# Substitutions in a nanobody against a MarR family regulator

The target is a MarR family EPS-associated transcriptional regulator from Pseudomonadota.

Target sequence: MTTRRQTANDDTLFWTLKLLQENPGVTQRTLAKEVGINVSSINFCLKALVEKGWIKMGNFSKNPDKLSYAYLLTPTGVAEKAALTRRFLQRKMAEYEKLREEIEALQLEAGQPSTSTPAKPGL

Starting nanobody, numbered sequentially along its chain: EVQLVESGGGVVQPGGSLRLSCVASRITVSNYWMAWYRQTPGNQRDWLATIDFSGSIYYADSVKGRFTVSRDNAKNTVYLQMNSLRPEDTALYYCRDLDGDYWGQGTLVTVSS

In silico complex, binder last:
Amino acid sequence: MTTRRQTANDDTLFWTLKLLQENPGVTQRTLAKEVGINVSSINFCLKALVEKGWIKMGNFSKNPDKLSYAYLLTPTGVAEKAALTRRFLQRKMAEYEKLREEIEALQLEAGQPSTSTPAKPGL
Amino acid sequence: EVQLVESGGGVVQPGGSLRLSCVASRITVSNYWMAWYRQTPGNQRDWLATIDFSGSIYYADSVKGRFTVSRDNAKNTVYLQMNSLRPEDTALYYCRDLDGDYWGQGTLVTVSS
């Protein structure tokens, strides 16, 4: 299981990009909650994504008291998210296969015979 | 738990200048979108300007060219330099953390002849 850190690792980058693509106006605090890491780590991740050129910040010209910013994936960011998605899926599939094999081995070792109740004597 | 404290308001003549300060605690201003708003009696708060964590700055048309936002990261402070002040600029001025929706208590600016 990959441990979470205040560094921008592949899993954090993947989830952050996914959430930004779905909701560009999301706050850093909401991102942190959804990704399951602290706000400082999200801030580090967003700065890294801007530095890499994978996201950019958009502005709004609207005048209400609403938030007037968004985090937008660049074409490079979209391409890199696709690569991250594929790697993430590959890792999850490998984990699934290992778990499936382990369960099968344990089932066999436990002698998963039916513990059926003997038929009543009708005998 | 986040606190924003505005200061630098006061009474000034038309055409004068003022510099407002917003000192933050429990957040680092360079990590967030920080904004200035103002409110006149009987009206909703008007957005004036925003600085994002990359340092890009956005202004409302009503203040563009007269107001300037800046940031001092060492002091964890955002500034609003207001020049060529007009009576219409009389208002309570607020600093806001757009991400956490935290507001300061405001600093009063009065422009009177």

All structures and outcomes here are computed, and none comes from an experiment.

## Arg96 to Lys and Asp97 to Tyr

What do these two CDR3 substitutions do to predicted binding?

Result: They impair it, and the starting design remains the parent. In that parent, the binder's Asp97 forms a salt bridge with target Arg29, while Arg96 only grazes target Asp65. The mutant cannot be placed reliably. Losing the acid opposite Arg29 is a likely cause, although the substitutions are not tested separately.

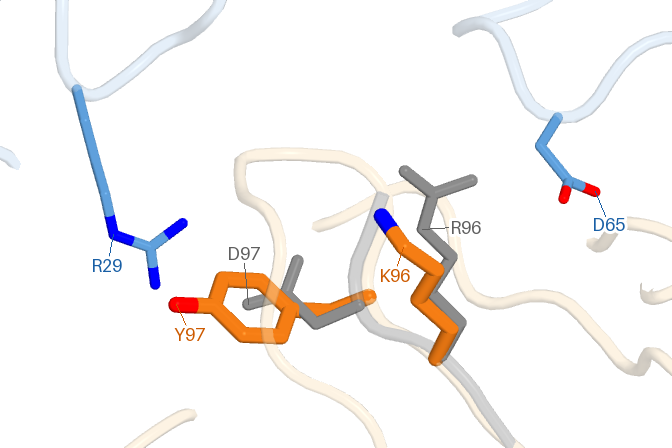
Arg96 to Lys and Asp97 to Tyr are overlaid on the parent's pose, with old side chains gray, new ones orange, and target Arg29 and Asp65 blue. The close-ups each come from a single predicted structure, whose polar contacts are dashed; only those that persist from model to model count as bonds in the text.

## Asn31 to Asp, Tyr32 to Phe and Tyr58 to His

Does this combination impair predicted binding?

Result: No, it improves it, and the mutant becomes the parent. Asp31 keeps its backbone hydrogen bonds to target Gln28 and Asn43 and turns a hydrogen bond with target Lys47 into a salt bridge. Phe32, lacking the hydroxyl, reaches target Arg29 and Val39 as well as Gln28. His58 only brushes target Asn59, against which Tyr58 rested.

The pose also shifts, bringing the binder's framework Trp47 against target Asp65, Lys66 and Leu67. Charge pairing and broader packing plausibly help, but no single substitution can take the credit.

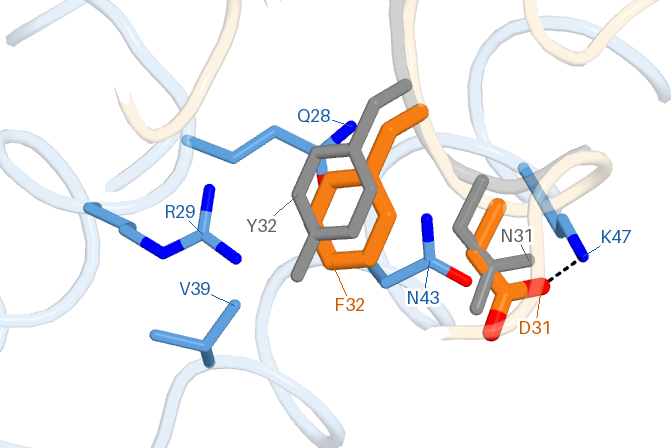
Asn31 to Asp and Tyr32 to Phe appear with target Gln28, Arg29, Val39, Asn43 and Lys47.

## Ser54 to Leu and Tyr102 to Arg

Does this mutant represent an improvement in predicted binding?

Result: No, it is a large regression, and the parent stays. Ser54 lies at the edge of target Met57, and Tyr102 at the edge of target Arg29. These faint contacts explain little, and the mutant has no dependable pose. Repulsion between the new arginine and Arg29 is one possibility.

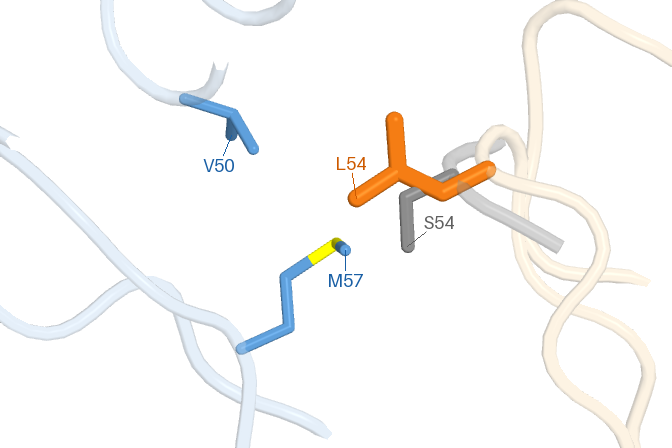
Ser54 to Leu is shown beside target Val50 and Met57.

## Phe53 to Gln and Tyr59 to Leu

How does this CDR2 pair affect modelled binding?

Result: It severely impairs it, so neither substitution is kept. Phe53 lies against target Leu46, Lys47, Val50, Met57 and Tyr71, a largely hydrophobic patch, whereas Tyr59 hardly reaches target Pro64. The mutant's placement is uncertain, but polar glutamine is probably a poor replacement for a ring covering that patch.

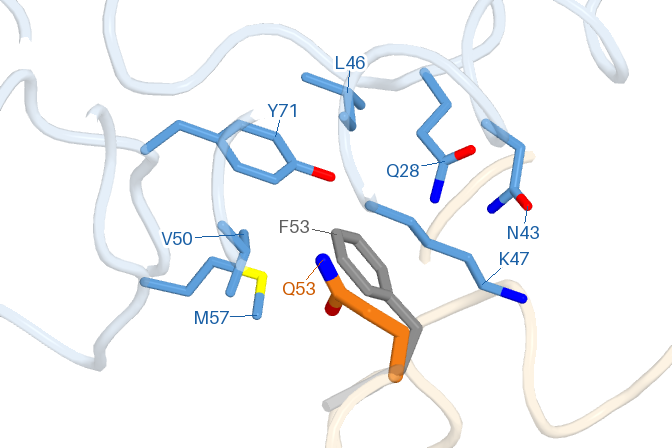
Phe53 to Gln is overlaid on the parent's pose among target residues including Leu46, Lys47, Val50, Met57 and Tyr71.

## Asp52 to Leu and Ser54 to Trp

Do these substitutions weaken predicted binding?

Result: No, it stays about the same, and the parent is retained. Asp52 rested on target Met57. In a shifted pose, Leu52 meets target Phe60, while Trp54 covers target Lys47 and Met57. Other contacts form, including binder Trp33 with Phe60, but binder Asp31 loses its salt bridge to Lys47. The gains and losses may cancel.

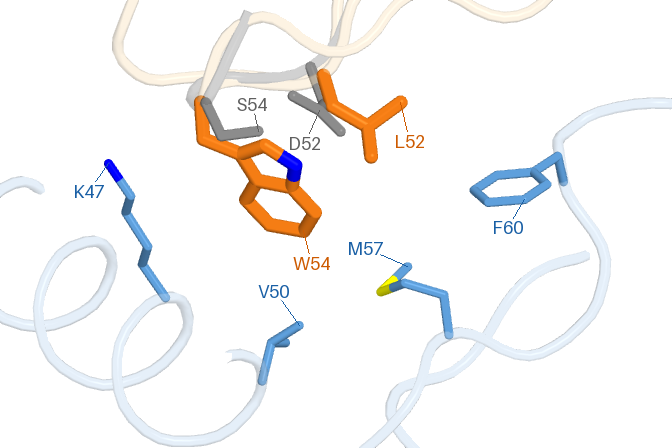
Asp52 to Leu and Ser54 to Trp appear with target Lys47, Val50, Met57 and Phe60, the parent overlaid on the mutant's pose.

## Asp99 to Glu

Is the Glu99 mutant an improvement in computed binding?

Result: No, it is about level with the parent and is not adopted. Like aspartate, glutamate hydrogen-bonds to the backbone of target Gln28. The longer acid adds hydrogen bonds to target Gln28 and Tyr71 and packing with Thr27 and Tyr69. However, the pose moves, and binder Phe32 leaves target Val39 while framework contacts rearrange, perhaps offsetting the additions.

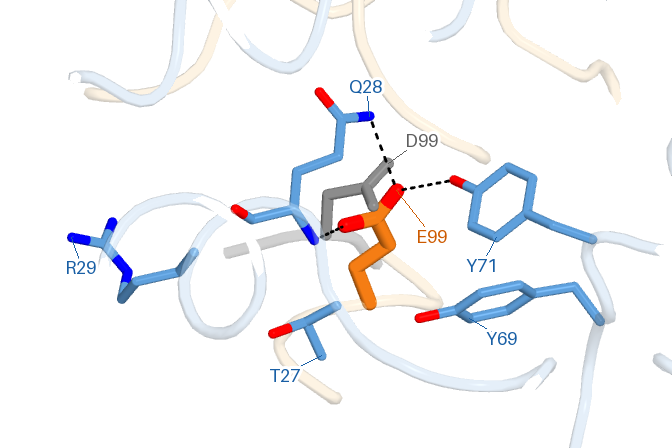
Asp99 to Glu is shown with target Thr27, Gln28, Arg29, Tyr69 and Tyr71.

## Ser30 to Gly, Leu98 to Tyr and Asp99 to Ala

What happens to predicted binding with these three substitutions?

Result: It falls sharply, and the parent stays. No reliable pose emerges. In the parent, Ser30 skims target Lys47, Leu98 rests on target Leu67, and Asp99 hydrogen-bonds to the backbone of target Gln28. Alanine's methyl group cannot accept that bond, a plausible cause, though a bulkier Tyr98 or more flexible Gly30 could contribute.

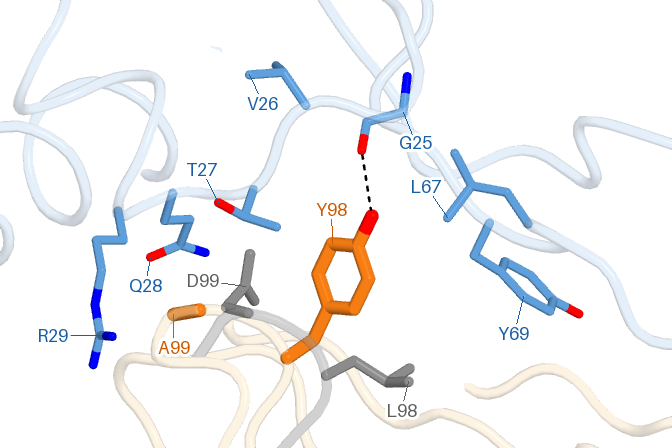
Leu98 to Tyr and Asp99 to Ala appear near target residues including Thr27, Gln28, Leu67 and Tyr69.

## Trp33 to Ile

Does isoleucine at this CDR1 position impair predicted binding?

Result: No, it improves it, and Ile33 is carried forward. Tryptophan contacted target Met57 and Tyr69, while isoleucine keeps only Tyr69. The binder's Ala60 also loses contact with target Asp65. The contacts alone do not explain the gain, though a smaller hydrophobic side chain may fit more comfortably.

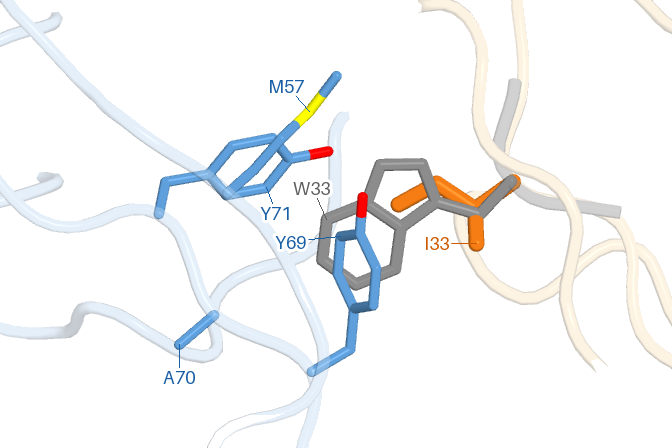
Trp33 to Ile is shown with target Met57, Tyr69, Ala70 and Tyr71.

## Phe53 to Asn

Does the Asn53 mutant improve on the parent's predicted binding?

Result: No, it is far worse and is dropped. The phenyl ring spanned target Leu46, Lys47, Met57 and Tyr71, and without it the binder cannot be placed with confidence. This lone substitution shows that position 53 matters in its own right, presumably because small, polar asparagine cannot cover that nonpolar surface.

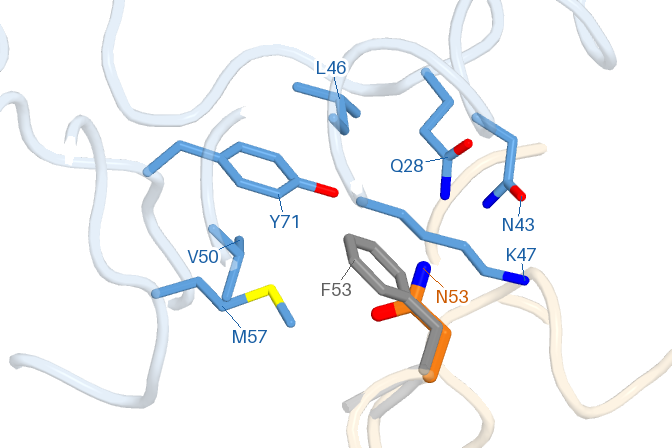
Phe53 to Asn is overlaid on the parent's pose near target residues including Leu46, Lys47, Met57 and Tyr71.

## Phe32 to Trp, His58 to Asn and Leu98 to Phe

What does this trio do to modelled binding?

Result: It impairs it, and the parent is kept. Trp32 retains target Gln28 and Val39, and Phe98 retains target Leu67 and Tyr69. Asn58 gives up target Gly58 but adds a hydrogen bond to the backbone of target Asn59. Such similar contacts offer no clear explanation, although the larger side chains may fit less well.

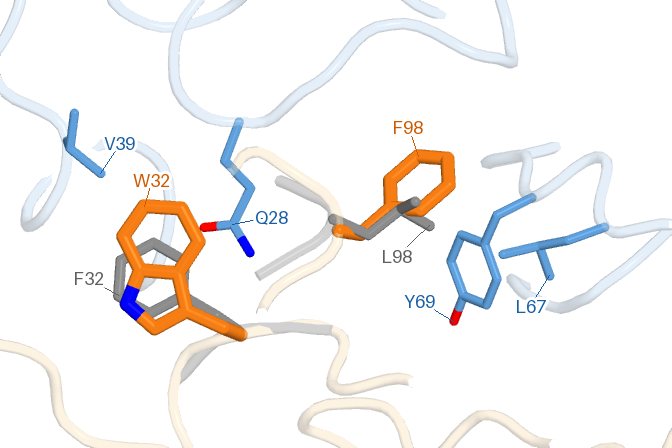
Phe32 to Trp and Leu98 to Phe appear with target Gln28, Val39, Leu67 and Tyr69.

## Phe32 to Asp and Phe53 to Leu

Does replacing both phenylalanines impair predicted binding?

Result: Yes, severely, and the parent stays. The mutant has no trustworthy pose. Aspartate puts a charge where Phe32 met target Gln28 and nonpolar Val39. Leucine remains hydrophobic but offers less surface than Phe53 to target Leu46, Lys47, Met57 and Tyr71. Either substitution, or both, could be responsible.

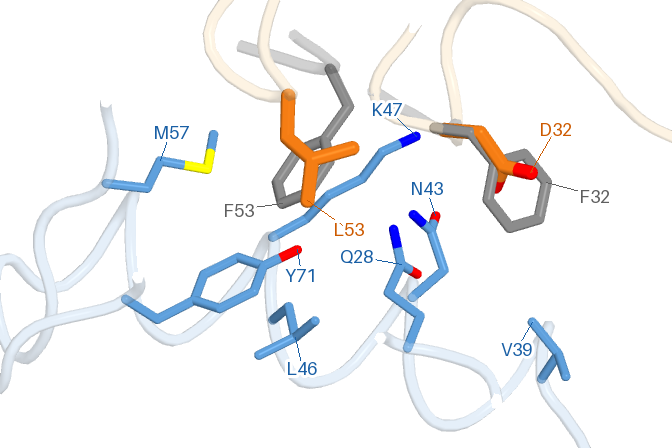
Phe32 to Asp and Phe53 to Leu are overlaid on the parent's pose near target residues including Gln28, Val39, Leu46 and Met57.

## Asp99 to Thr

Is the Thr99 mutant an improvement in predicted binding?

Result: No, it is a large regression and is discarded. Asp99 hydrogen-bonds with target Thr27, Gln28 and Tyr71, the first through its own backbone. The mutant's pose is unresolved. Since glutamate was tolerated in an earlier parent, threonine probably lacks the carboxylate or reach that this polar site favors.

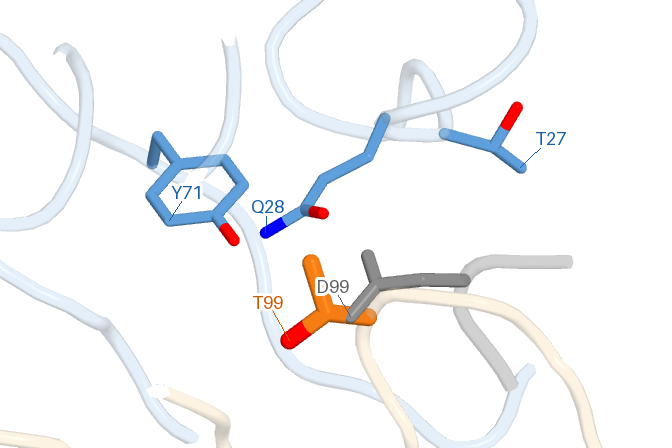
Asp99 to Thr is shown with target Thr27, Gln28 and Tyr71.

## Tyr102 to Gly

What does removing this side chain do to computed binding?

Result: It leaves it essentially unchanged, and the parent keeps Tyr102. The tyrosine lies against target Arg29 and hydrogen-bonds to it, whereas glycine makes no consistent contact. That interaction seems dispensable, perhaps because the binder's Asp97 already pairs with the same arginine.

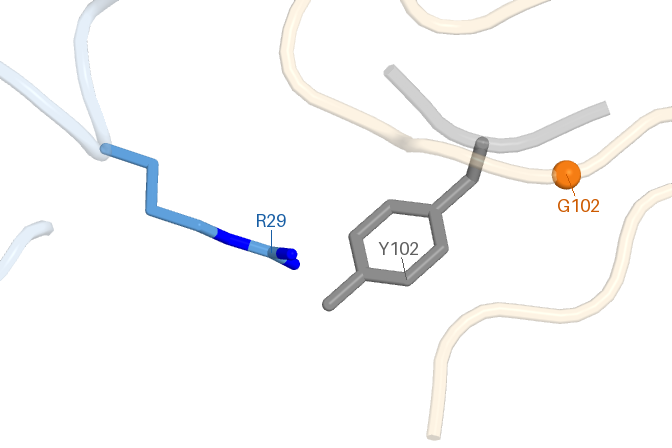
Tyr102 to Gly is shown beside target Arg29.

## Phe32 to Met

Does methionine here impair predicted binding?

Result: Yes, greatly, so Phe32 stays. The ring sat against target Gln28 and Val39, while methionine loses both and merely brushes target Asn43. Hydrophobicity alone appears insufficient: a flat, rigid ring probably fills this space in a way that a flexible chain does not.

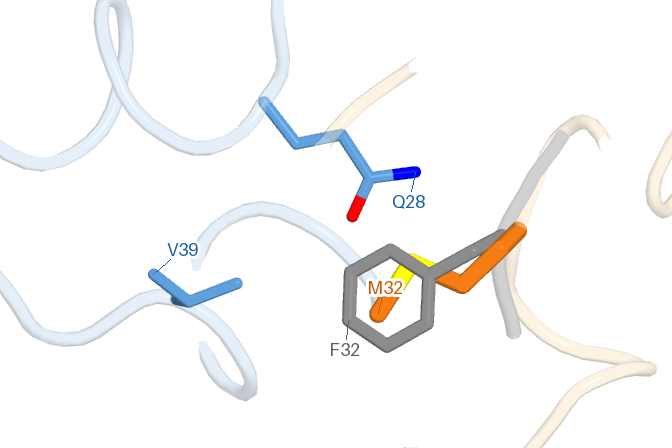
Phe32 to Met is shown with target Gln28 and Val39.

## Ser54 to Leu and His58 to Tyr

Does this CDR2 mutant represent an improvement in predicted binding?

Result: Yes, and it becomes the parent. Where serine scarcely reached target Met57, Leu54 settles against both Met57 and Val50. Tyr58, the starting residue restored, keeps histidine's contacts with target Gly58 and Asn59. Elsewhere, Phe32 trades target Gln28 for Arg29, Phe53 picks up Gln28, and Asp99 loses its hydrogen bond to target Tyr71.

Wider hydrophobic coverage is a plausible reason, though neither substitution is isolated. The result also suggests that Arg102 was the trouble in the earlier Leu54 mutant, which had a different parent.

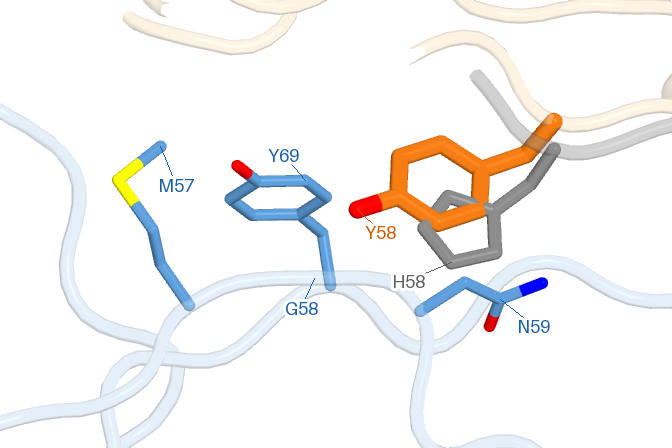
His58 to Tyr is shown with target Met57, Gly58, Asn59 and Tyr69.

## Asp97 to Gln

How does glutamine here affect modelled binding?

Result: It impairs it heavily, and the parent stands. No convincing pose is found. A neutral amide can form hydrogen bonds but cannot replace Asp97's salt bridge with target Arg29. Together with the earlier Tyr97 mutant, this points to a need for negative charge here.

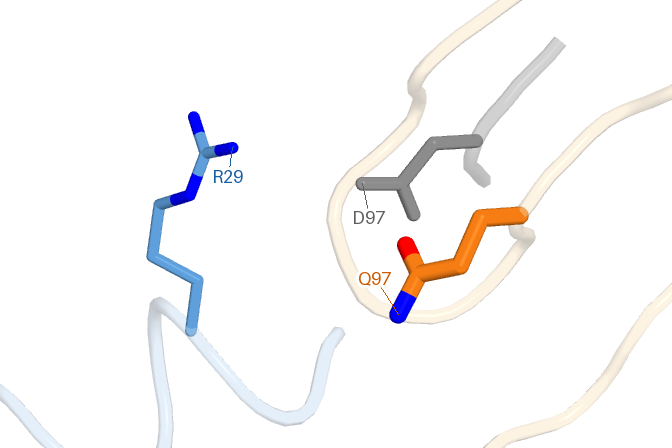
Asp97 to Gln is shown beside target Arg29.

## The final design and what the target favors

The best design is the mutant made with Ser54 to Leu and His58 to Tyr. It differs from the start by Asn31 to Asp, Tyr32 to Phe, Trp33 to Ile and Ser54 to Leu. Its predicted binding is far better than the starting nanobody's, and its interface is modelled with confidence.

Final sequence: EVQLVESGGGVVQPGGSLRLSCVASRITVSDFIMAWYRQTPGNQRDWLATIDFLGSIYYADSVKGRFTVSRDNAKNTVYLQMNSLRPEDTALYYCRDLDGDYWGQGTLVTVSS

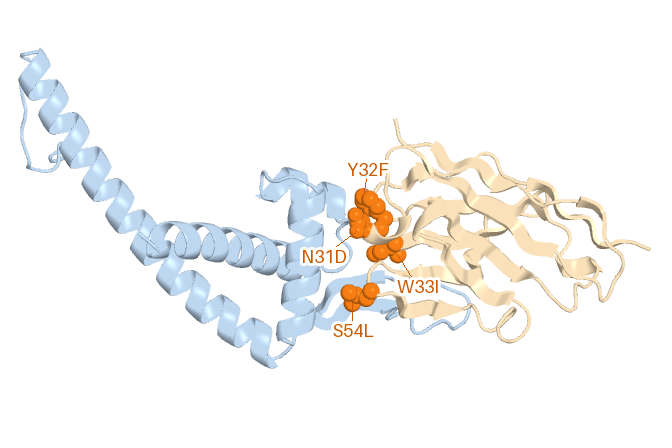
The final complex shows the target in pale blue, the binder in pale orange, and side chains that differ from the start as orange spheres.

The predictions favor two aromatic anchors on the binder: Phe53 on the patch around target Leu46, Met57 and Tyr71, and Phe32 against target Arg29 and Val39. They also favor acids, with Asp97 opposite target Arg29 and aspartate or glutamate at 99 beside target Gln28. At 33, compact isoleucine is preferred to tryptophan against target Tyr69. Asp31, paired with target Lys47, and Leu54, on target Val50 and Met57, suit their surroundings, though each arrived with other substitutions. The binder's framework Trp47, Asp61 and Ser62 contact the target loop from Pro64 to Leu67 but remain untested.

Tyr102 appears expendable, although arginine there is suspect. Above all, the predictions argue against polar amides at 53, methionine at 32, and neutral replacements for the acids at 97 and 99.